Target, UPF0254 protein CFE53_06690: MLSVATAECFTHGKIGVILHKMAMGHEDVKRCPYYSIFNNNIYVIASMFLPQKDVIECILDIKLPPPDYKYRYAKVYNEKNDLKVAYLIAKGLKDKLGCNIAIGTTAGVGRGGICILTDSRRYLFTTDVYGNVLTGENLVERSKDGLYKTLNKLAEILSNEYGIRA

Starting nanobody: QVQLQESGGGLVQAGGSLRLSCAVSGSVSSIIDLGWYRQAPGKQREFVASIGVNGFTRYRDSVKGRFTISRDNAKNTVYLQMNSLKPEDTAVYYCNADTFPSSSEEEVPAYWGQGTQVTVSS

The predicted pose of the binder on its target:
């Protein structure tokens, strides 16, 4: 059984919560895609929503680049830096907690960044939705797309890297 | 395209010291972070220490003050100085390299050395 941890910004902790529900066999998620791949094959050791730069750095013992934009208390990056930050978050999380799989997400201006980190590989990708925290453009849509792409990619990783089948 | 070779493991009594070395070759300029991880029998691999290209170091709480990570850029070598060793430090120690994350989508392998055994007897 594989341990999973998440540290999320623009996906608001939903990846970790939904993965936990599927892993535990909660009734309200049994119809979700790839449910049988996650059920009894993973366990979630932490699910975090961490929108603030200094707190991310403190909790995960990492250093993030300066934000590209200033917006209230949130860190806001362009897409290039979102990818780098997602990697740094996933790396710090995995090192801190010793999980098999760590997931980091963040999105400022652009399609956002998502990193899934295993012992064997780094998976770094974006959503399919352009959004902008500064203007409010497509935030809900981008967050939903990030959730679905992350769940789909993780199911592929479990199948391909770990040989887990439904 | 990064190759890692560990050395310096061995048998040592509790309270003793060892220095591990990791020689790094290949695409060295692509490396953003170098680290040491360890795995005891029947346990998951765990983080020990890392050093970034900017010199930023991180340590597992249980080794802070006893272990020191350092890098010699001229030799492309990272070191782990382990002092005040305890039996619970017994493990295979692995060197790991992370490369700069892409500004676009990617799937890349992790870079690990073969490991070096450290055994701390009481």
């Amino acid at each position: 059984m594989l341990s999973v941890a998440t540290a999320e910004c623009f996906t608001h902790g939903k990846i970790g919560v939904i993965l936990h529900k599927m892993a535990m066999g909660h009734e309200d998620v049994k119809r979700c895609p790839y449910y049988s791949i996650f059920n009894n094959n993973i366990y979630v050791i932490a699910s975090m929503f961490l929108p603030q730069k200094d707190v991310i750095e403190c909790i995960l013992d990492i250093k993030l680049p300066p934000p590209d934009y200033k917006y209230r208390y949130a860190k806001v990056y362009n897409e290039k830096n979102d990818l780098k930050v997602a990697y740094l978050i996933a790396k710090g999380l995995k090192d801190k907690l010793g999980c098999n799989i760590a997931i980091g997400t963040t999105a400022g201006v652009g399609r956002g960044g998502i990193c899934i980190l295993t012992d064997s590989r780094r998976y770094l990708f974006t959503t399919d939705v352009y959004g902008n925290v500064l203007t409010g453009e497509n935030l809900v849509e981008r967050s939903k797309d990030g959730l679905y792409k992350t769940l789909n990619k993780l199911a592929e990783i479990l199948s391909n890297e770990y040989g887990i089948r439904a | 395209q990064v190759q890692l070779q560990e050395s310096g493991g061995g048998l040592v009594q509790a309270g003793g010291s060892l220095r591990l070395s990791c020689a790094v070759s290949g695409s060295v300029s692509s490396i953003i972070d170098l680290g040491w991880y360890r795995q005891a029998p029947g346990k998951q691999r765990e983080f020990v220490a890392s050093i970034g290209v900017n010199g930023f170091t991180r340590y597992r709480d249980s080794v802070k003050g006893r272990f020191t990570i350092s890098r010699d850029n001229a030799k492309n070598t990272v070191y782990l100085q382990m002092n005040s060793l305890k039996p619970e430090d017994t493990a295979v120690y692995y060197c790991n390299a992370d490369t700069f994350p892409s500004s676009s989508e990617e799937e890349v392998p992790a870079y690990w050395g073969q490991g070096t055994q450290v055994t701390v007897s009481s």

The site combines a helical face, bearing target Lys84, Tyr87, Lys91 and Asp95, with an exposed strand around Arg121 to Phe125. The binder's CDR3 pairs with that strand backbone to backbone, while its CDR2 and framework meet Asp95 and the loop around Ile62. All structures and binding effects here are computed rather than measured. Numbering is sequential along each chain. Substituted residues always belong to the binder, and the partners they touch to the target.

The first mutant is Ile31Val/Glu106Ser/Ala110Leu. Ile31, in CDR1, has no lasting contact. In CDR3, Glu106 forms a salt bridge with Arg122 and pairs with Leu124, while Ala110 pairs with Ser120. The combination is predicted to bind better and becomes the running best. Both backbone pairings survive, Ser106 hydrogen-bonds to Arg122, and Leu110 extends its packing to Leu117 and Arg121. The added nonpolar burial is a plausible gain, though no substitution is isolated.

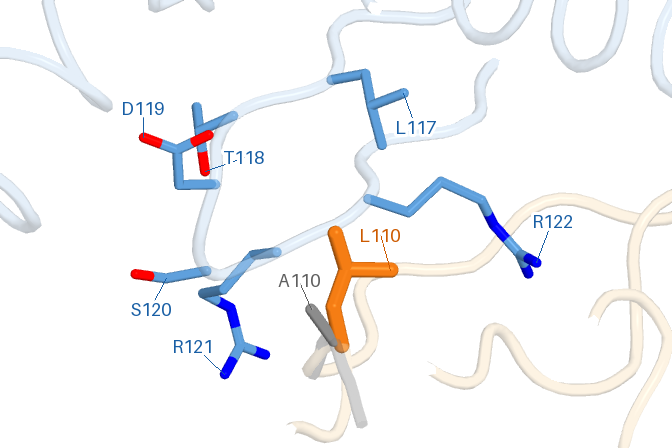
Ala110Leu beside target Leu117 to Arg122, with the old side chain gray, the new one orange and target residues blue. The close-ups each come from a single predicted structure, whose polar contacts are dashed; only those that persist from model to model count as bonds in the text.

Phe100Lys/Ser102Phe/Glu105Gly alters CDR3, where Phe100 grazes Arg122, Ser102 lies against Lys84 and Tyr87, and Glu105 rests on Phe125 and Thr126. It is predicted to be neutral and is not kept. Phe102 reaches across to Arg122 and Leu124, whereas Gly105 holds only Leu124, through its backbone. Gains and losses may cancel.

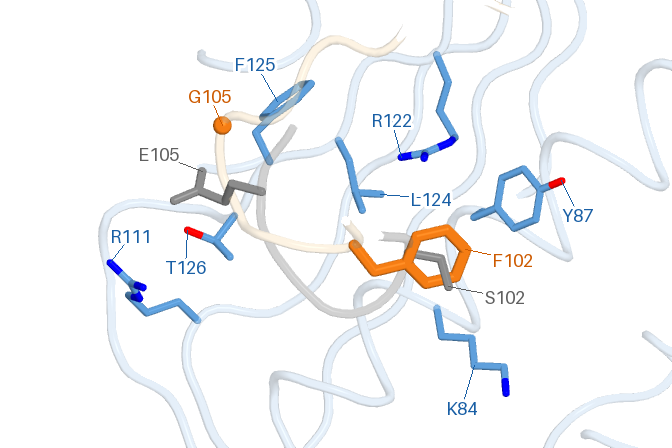
Ser102Phe and Glu105Gly with target Lys84, Tyr87, Arg122 and Leu124 to Thr126.

Pro101Asp/Glu105Gly removes the same glutamate along with a proline whose backbone hydrogen-bonds to Arg122. It underperforms badly in silico. Asp101 hardly meets the target, and binder Ser102 lets go of Tyr87 and the Lys84 backbone. Since Gly105 also appears in a neutral mutant, suspicion falls on losing the proline, whose ring probably shapes the loop.

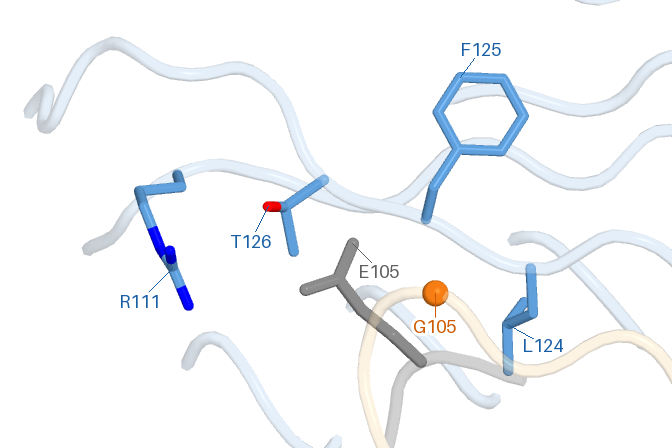
Glu105Gly near target Leu124, Phe125 and Thr126.

Next comes Phe56Tyr/Asp98Ser/Ser104Tyr. Phe56, in CDR2, sits on Ile62 and Lys63. In CDR3, Asp98 binds Tyr87 and Arg122, while Ser104 brushes Leu83 and Leu124. This set is expected to hurt greatly. Tyr56 adds a hydrogen bond to Asp61 and Tyr104 packs on Lys80 and Leu83, but Ser98 cannot form the Arg122 salt bridge, and binder Ser102 slips again. Those losses may outweigh the additions.

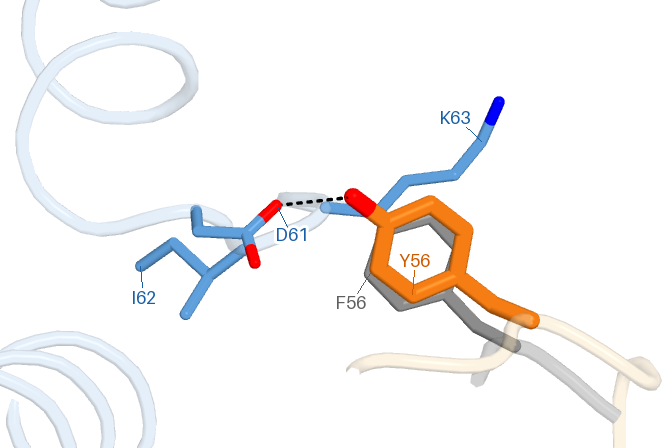
Phe56Tyr with target Asp61, Ile62 and Lys63.

Phe56Asp/Ser104Val/Val108Glu revisits two of those positions and replaces Val108, which both pairs with Arg122 and packs against it. The mutant is predicted to bind worse. Asp56 leaves Ile62 and Lys63, Val104 remains peripheral, and Glu108 keeps only the backbone pairing, with no salt bridge. Lost nonpolar packing is the likely cost.

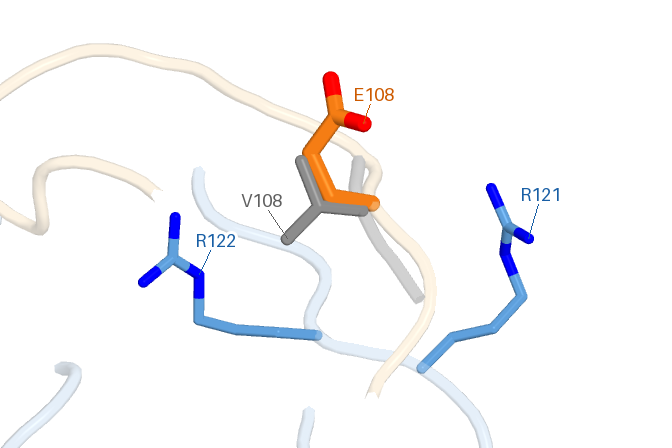
Val108Glu beside target Arg121 and Arg122.

In Ser103Gln/Ser104Phe/Glu107Tyr, the outgoing Ser103 touches Lys80, Ser104 is marginal, and Glu107 lies on Tyr123, hydrogen-bonds to Arg121 and forms a salt bridge with Lys153. The change is predicted to be strongly deleterious. Phe104 finds Leu83, but Gln103 detaches and Tyr107 retains only Tyr123. Binder Ser102 loosens too, suggesting a disturbed loop as well as a lost charge pair.

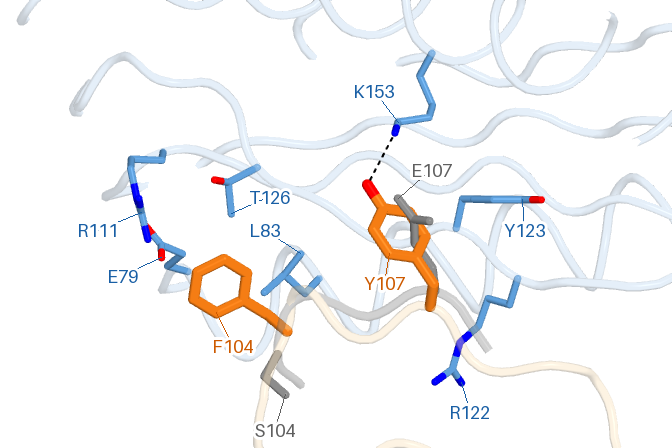
Glu107Tyr and Ser104Phe with target residues including Leu83, Tyr123 and Lys153.

Asp33Val/Ser104Pro replaces that marginal serine and a CDR1 aspartate salt-bridged to Lys91. It is expected to hurt substantially. Val33 makes no stable contact, Pro104 gains nothing, and binder Ser102 and Ser103 lose contacts with the target. Either the missing charge or proline's backbone constraint could be responsible.

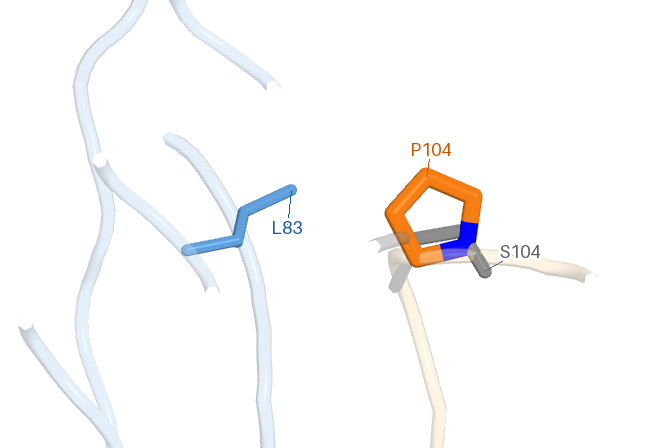
Ser104Pro near target Leu83.

Pro101Leu/Val108Ile changes two residues that hold Arg122. The predicted binding is far worse. Leu101 falls away, and Ile108 preserves the backbone pairing but not the packing. A second poor result without Pro101 supports a role in loop shape, although isoleucine may also fit badly.

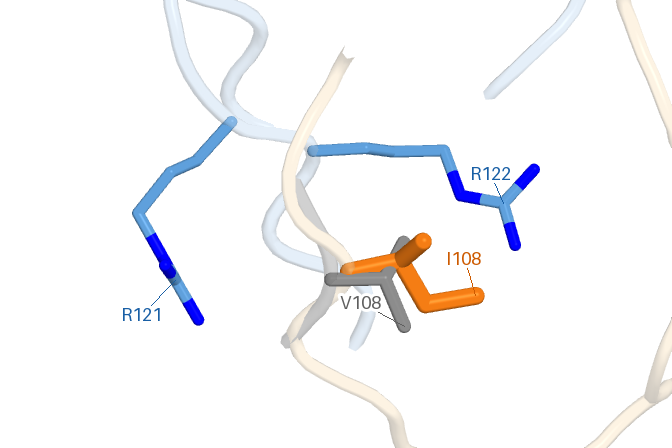
Val108Ile beside target Arg121 and Arg122.

Arg58Gln/Leu110Glu acts on both sides of the site: CDR2 Arg58 packs on Ile62 and forms a salt bridge with Asp95, and Leu110 covers Leu117, Ser120 and Arg121. The pair falls far below the running best in silico. No reliable complex emerges, so new contacts are unknown. Removing a charge pair and putting a carboxylate near Leu117 could each be costly.

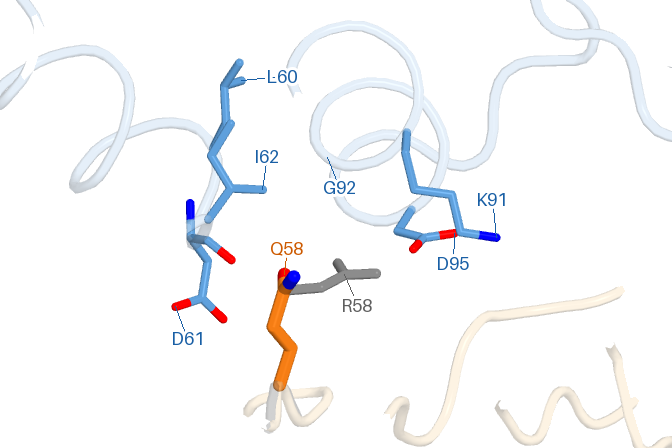
Arg58Gln laid onto the earlier design's pose, with target Asp61, Ile62, Lys91 and Asp95.

Ser106Val/Glu107Tyr edits the stretch along the target strand, where Ser106 hydrogen-bonds to Arg122 and Glu107 reaches Lys153. It is predicted to bind much worse. Val106 still pairs with Leu124 and Tyr107 packs on Arg121 and Tyr123, but both of those polar links vanish. Packing seems a poor replacement beside these basic residues.

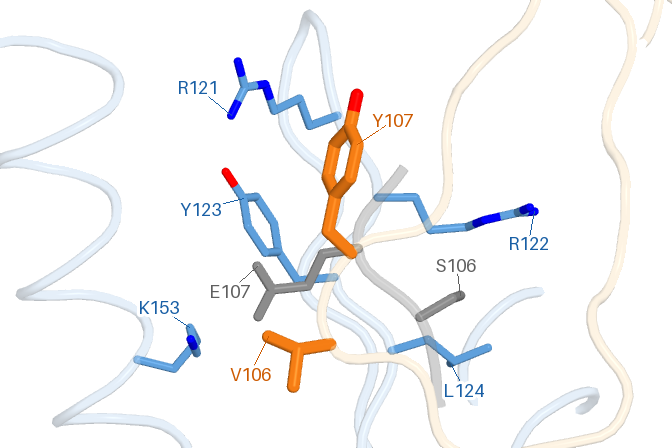
Glu107Tyr and Ser106Val with target Arg121 to Leu124 and Lys153.

Asp98Ser/Ser102Gln/Leu110Phe replaces the aspartate bridging to Arg122, the serine on Lys84 and Tyr87, and the leucine over Leu117. The predicted effect is severely deleterious. With the binder's placement uncertain, contacts offer no explanation, though both Asp98Ser mutants fare poorly.

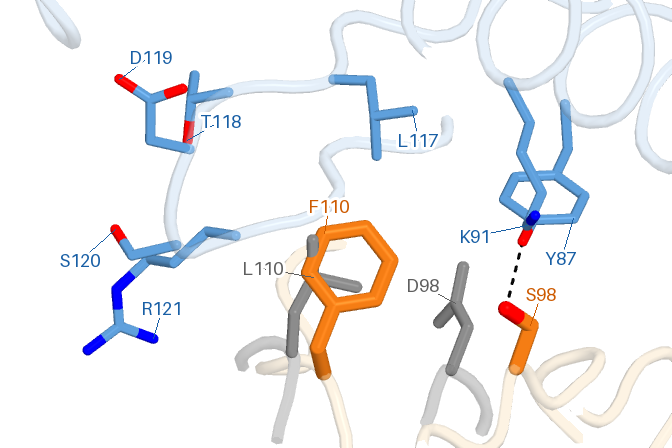
Leu110Phe and Asp98Ser with target Tyr87, Lys91 and Leu117 to Arg121.

Glu107Trp/Leu110Phe puts aromatic rings in place of the glutamate on Tyr123 and the leucine on Ser120. This is expected to hurt a great deal, and again no dependable pose results. Bulky rings might obstruct the close approach that backbone pairing requires.

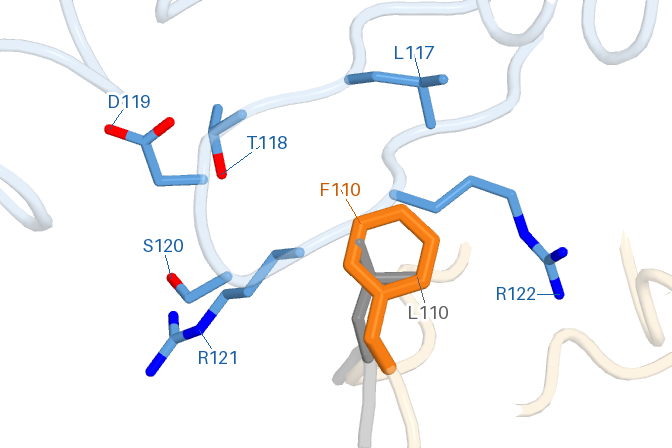
Leu110Phe beside target Leu117 to Arg122.

Arg58Asp/Ser106Thr reverses the charge facing Asp95 and adds a methyl group to the serine bonded to Arg122. It underperforms by a wide margin in silico, with no trustworthy binding geometry. Repulsion from Asp95 is plausible, but neutral Gln58 also accompanied a large drop, so simply losing the arginine may matter.

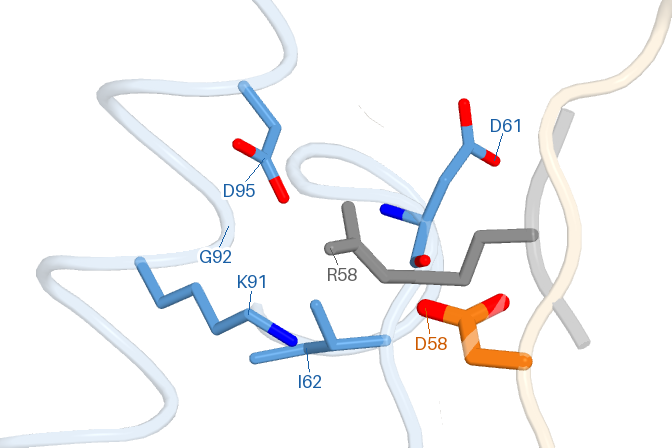
Arg58Asp with target Asp61, Ile62, Lys91 and Asp95.

Thr99Leu/Ser102Phe changes a CDR3 threonine whose backbone bonds to Arg122, along with the serine on Lys84 and Tyr87. The pair is expected to help and becomes the running best. Leu99 has no persistent contact, but binder Phe100 now makes a backbone bond to Arg122. Phe102 packs on Lys84, Tyr87, Arg122 and Leu124, spanning helix and strand. Its ring probably suits that surface, though it also appears in the neutral mutant, and Leu99 may contribute indirectly.

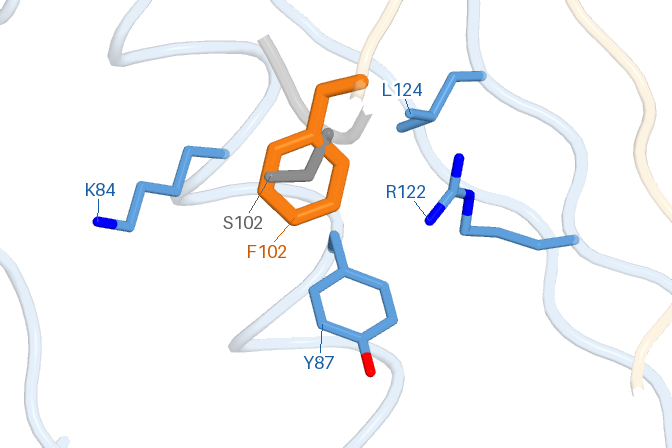
Ser102Phe with target Lys84, Tyr87, Arg122 and Leu124.

On this new background, Asp33Ala/Leu110Tyr replaces the aspartate paired with Lys91 and the leucine now resting on Ser120 and Arg121. It is predicted to be highly deleterious, and the complex cannot be modelled with confidence. The result echoes earlier mutants that lose Asp33 or carry a ring at 110, without separating the two.

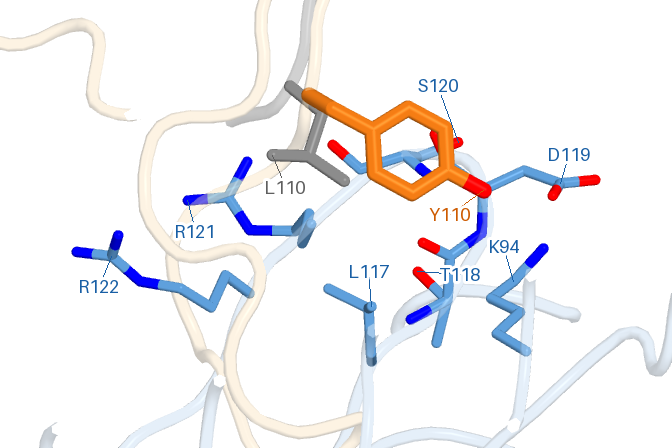
Leu110Tyr laid onto the earlier design's pose, with target residues including Leu117 to Arg122.

The overall best carries Ile31Val/Thr99Leu/Ser102Phe/Glu106Ser/Ala110Leu. It is predicted to bind far better than the start, with a confidently modelled interface.

Final nanobody: QVQLQESGGGLVQAGGSLRLSCAVSGSVSSVIDLGWYRQAPGKQREFVASIGVNGFTRYRDSVKGRFTISRDNAKNTVYLQMNSLKPEDTAVYYCNADLFPFSSESEVPLYWGQGTQVTVSS

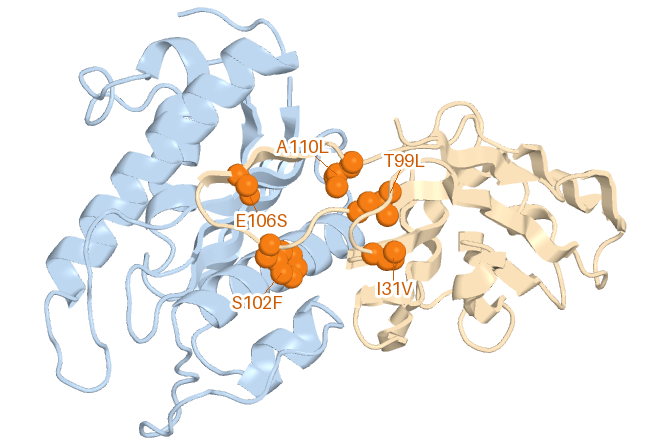
The whole final complex, with the target pale blue, the binder pale orange and side chains that differ from the start as orange spheres.

For this target, the predictions favor a CDR3 that pairs with the backbone of Ser120, Arg122 and Leu124, using serine at binder position 106, valine at 108 and leucine at 110. They favor proline at 101, probably for loop shape, and phenylalanines at 102, between target helix and strand, and at 56, over Ile62. Complementary charges complete the interface: binder Asp33 for target Lys91, Asp98 for Arg122 and Arg58 for Asp95. Because substitutions always come in groups, each preference is an inference. The predictions argue against removing those charges, replacing Pro101 or Ser104, or placing aromatic rings at 107 and 110.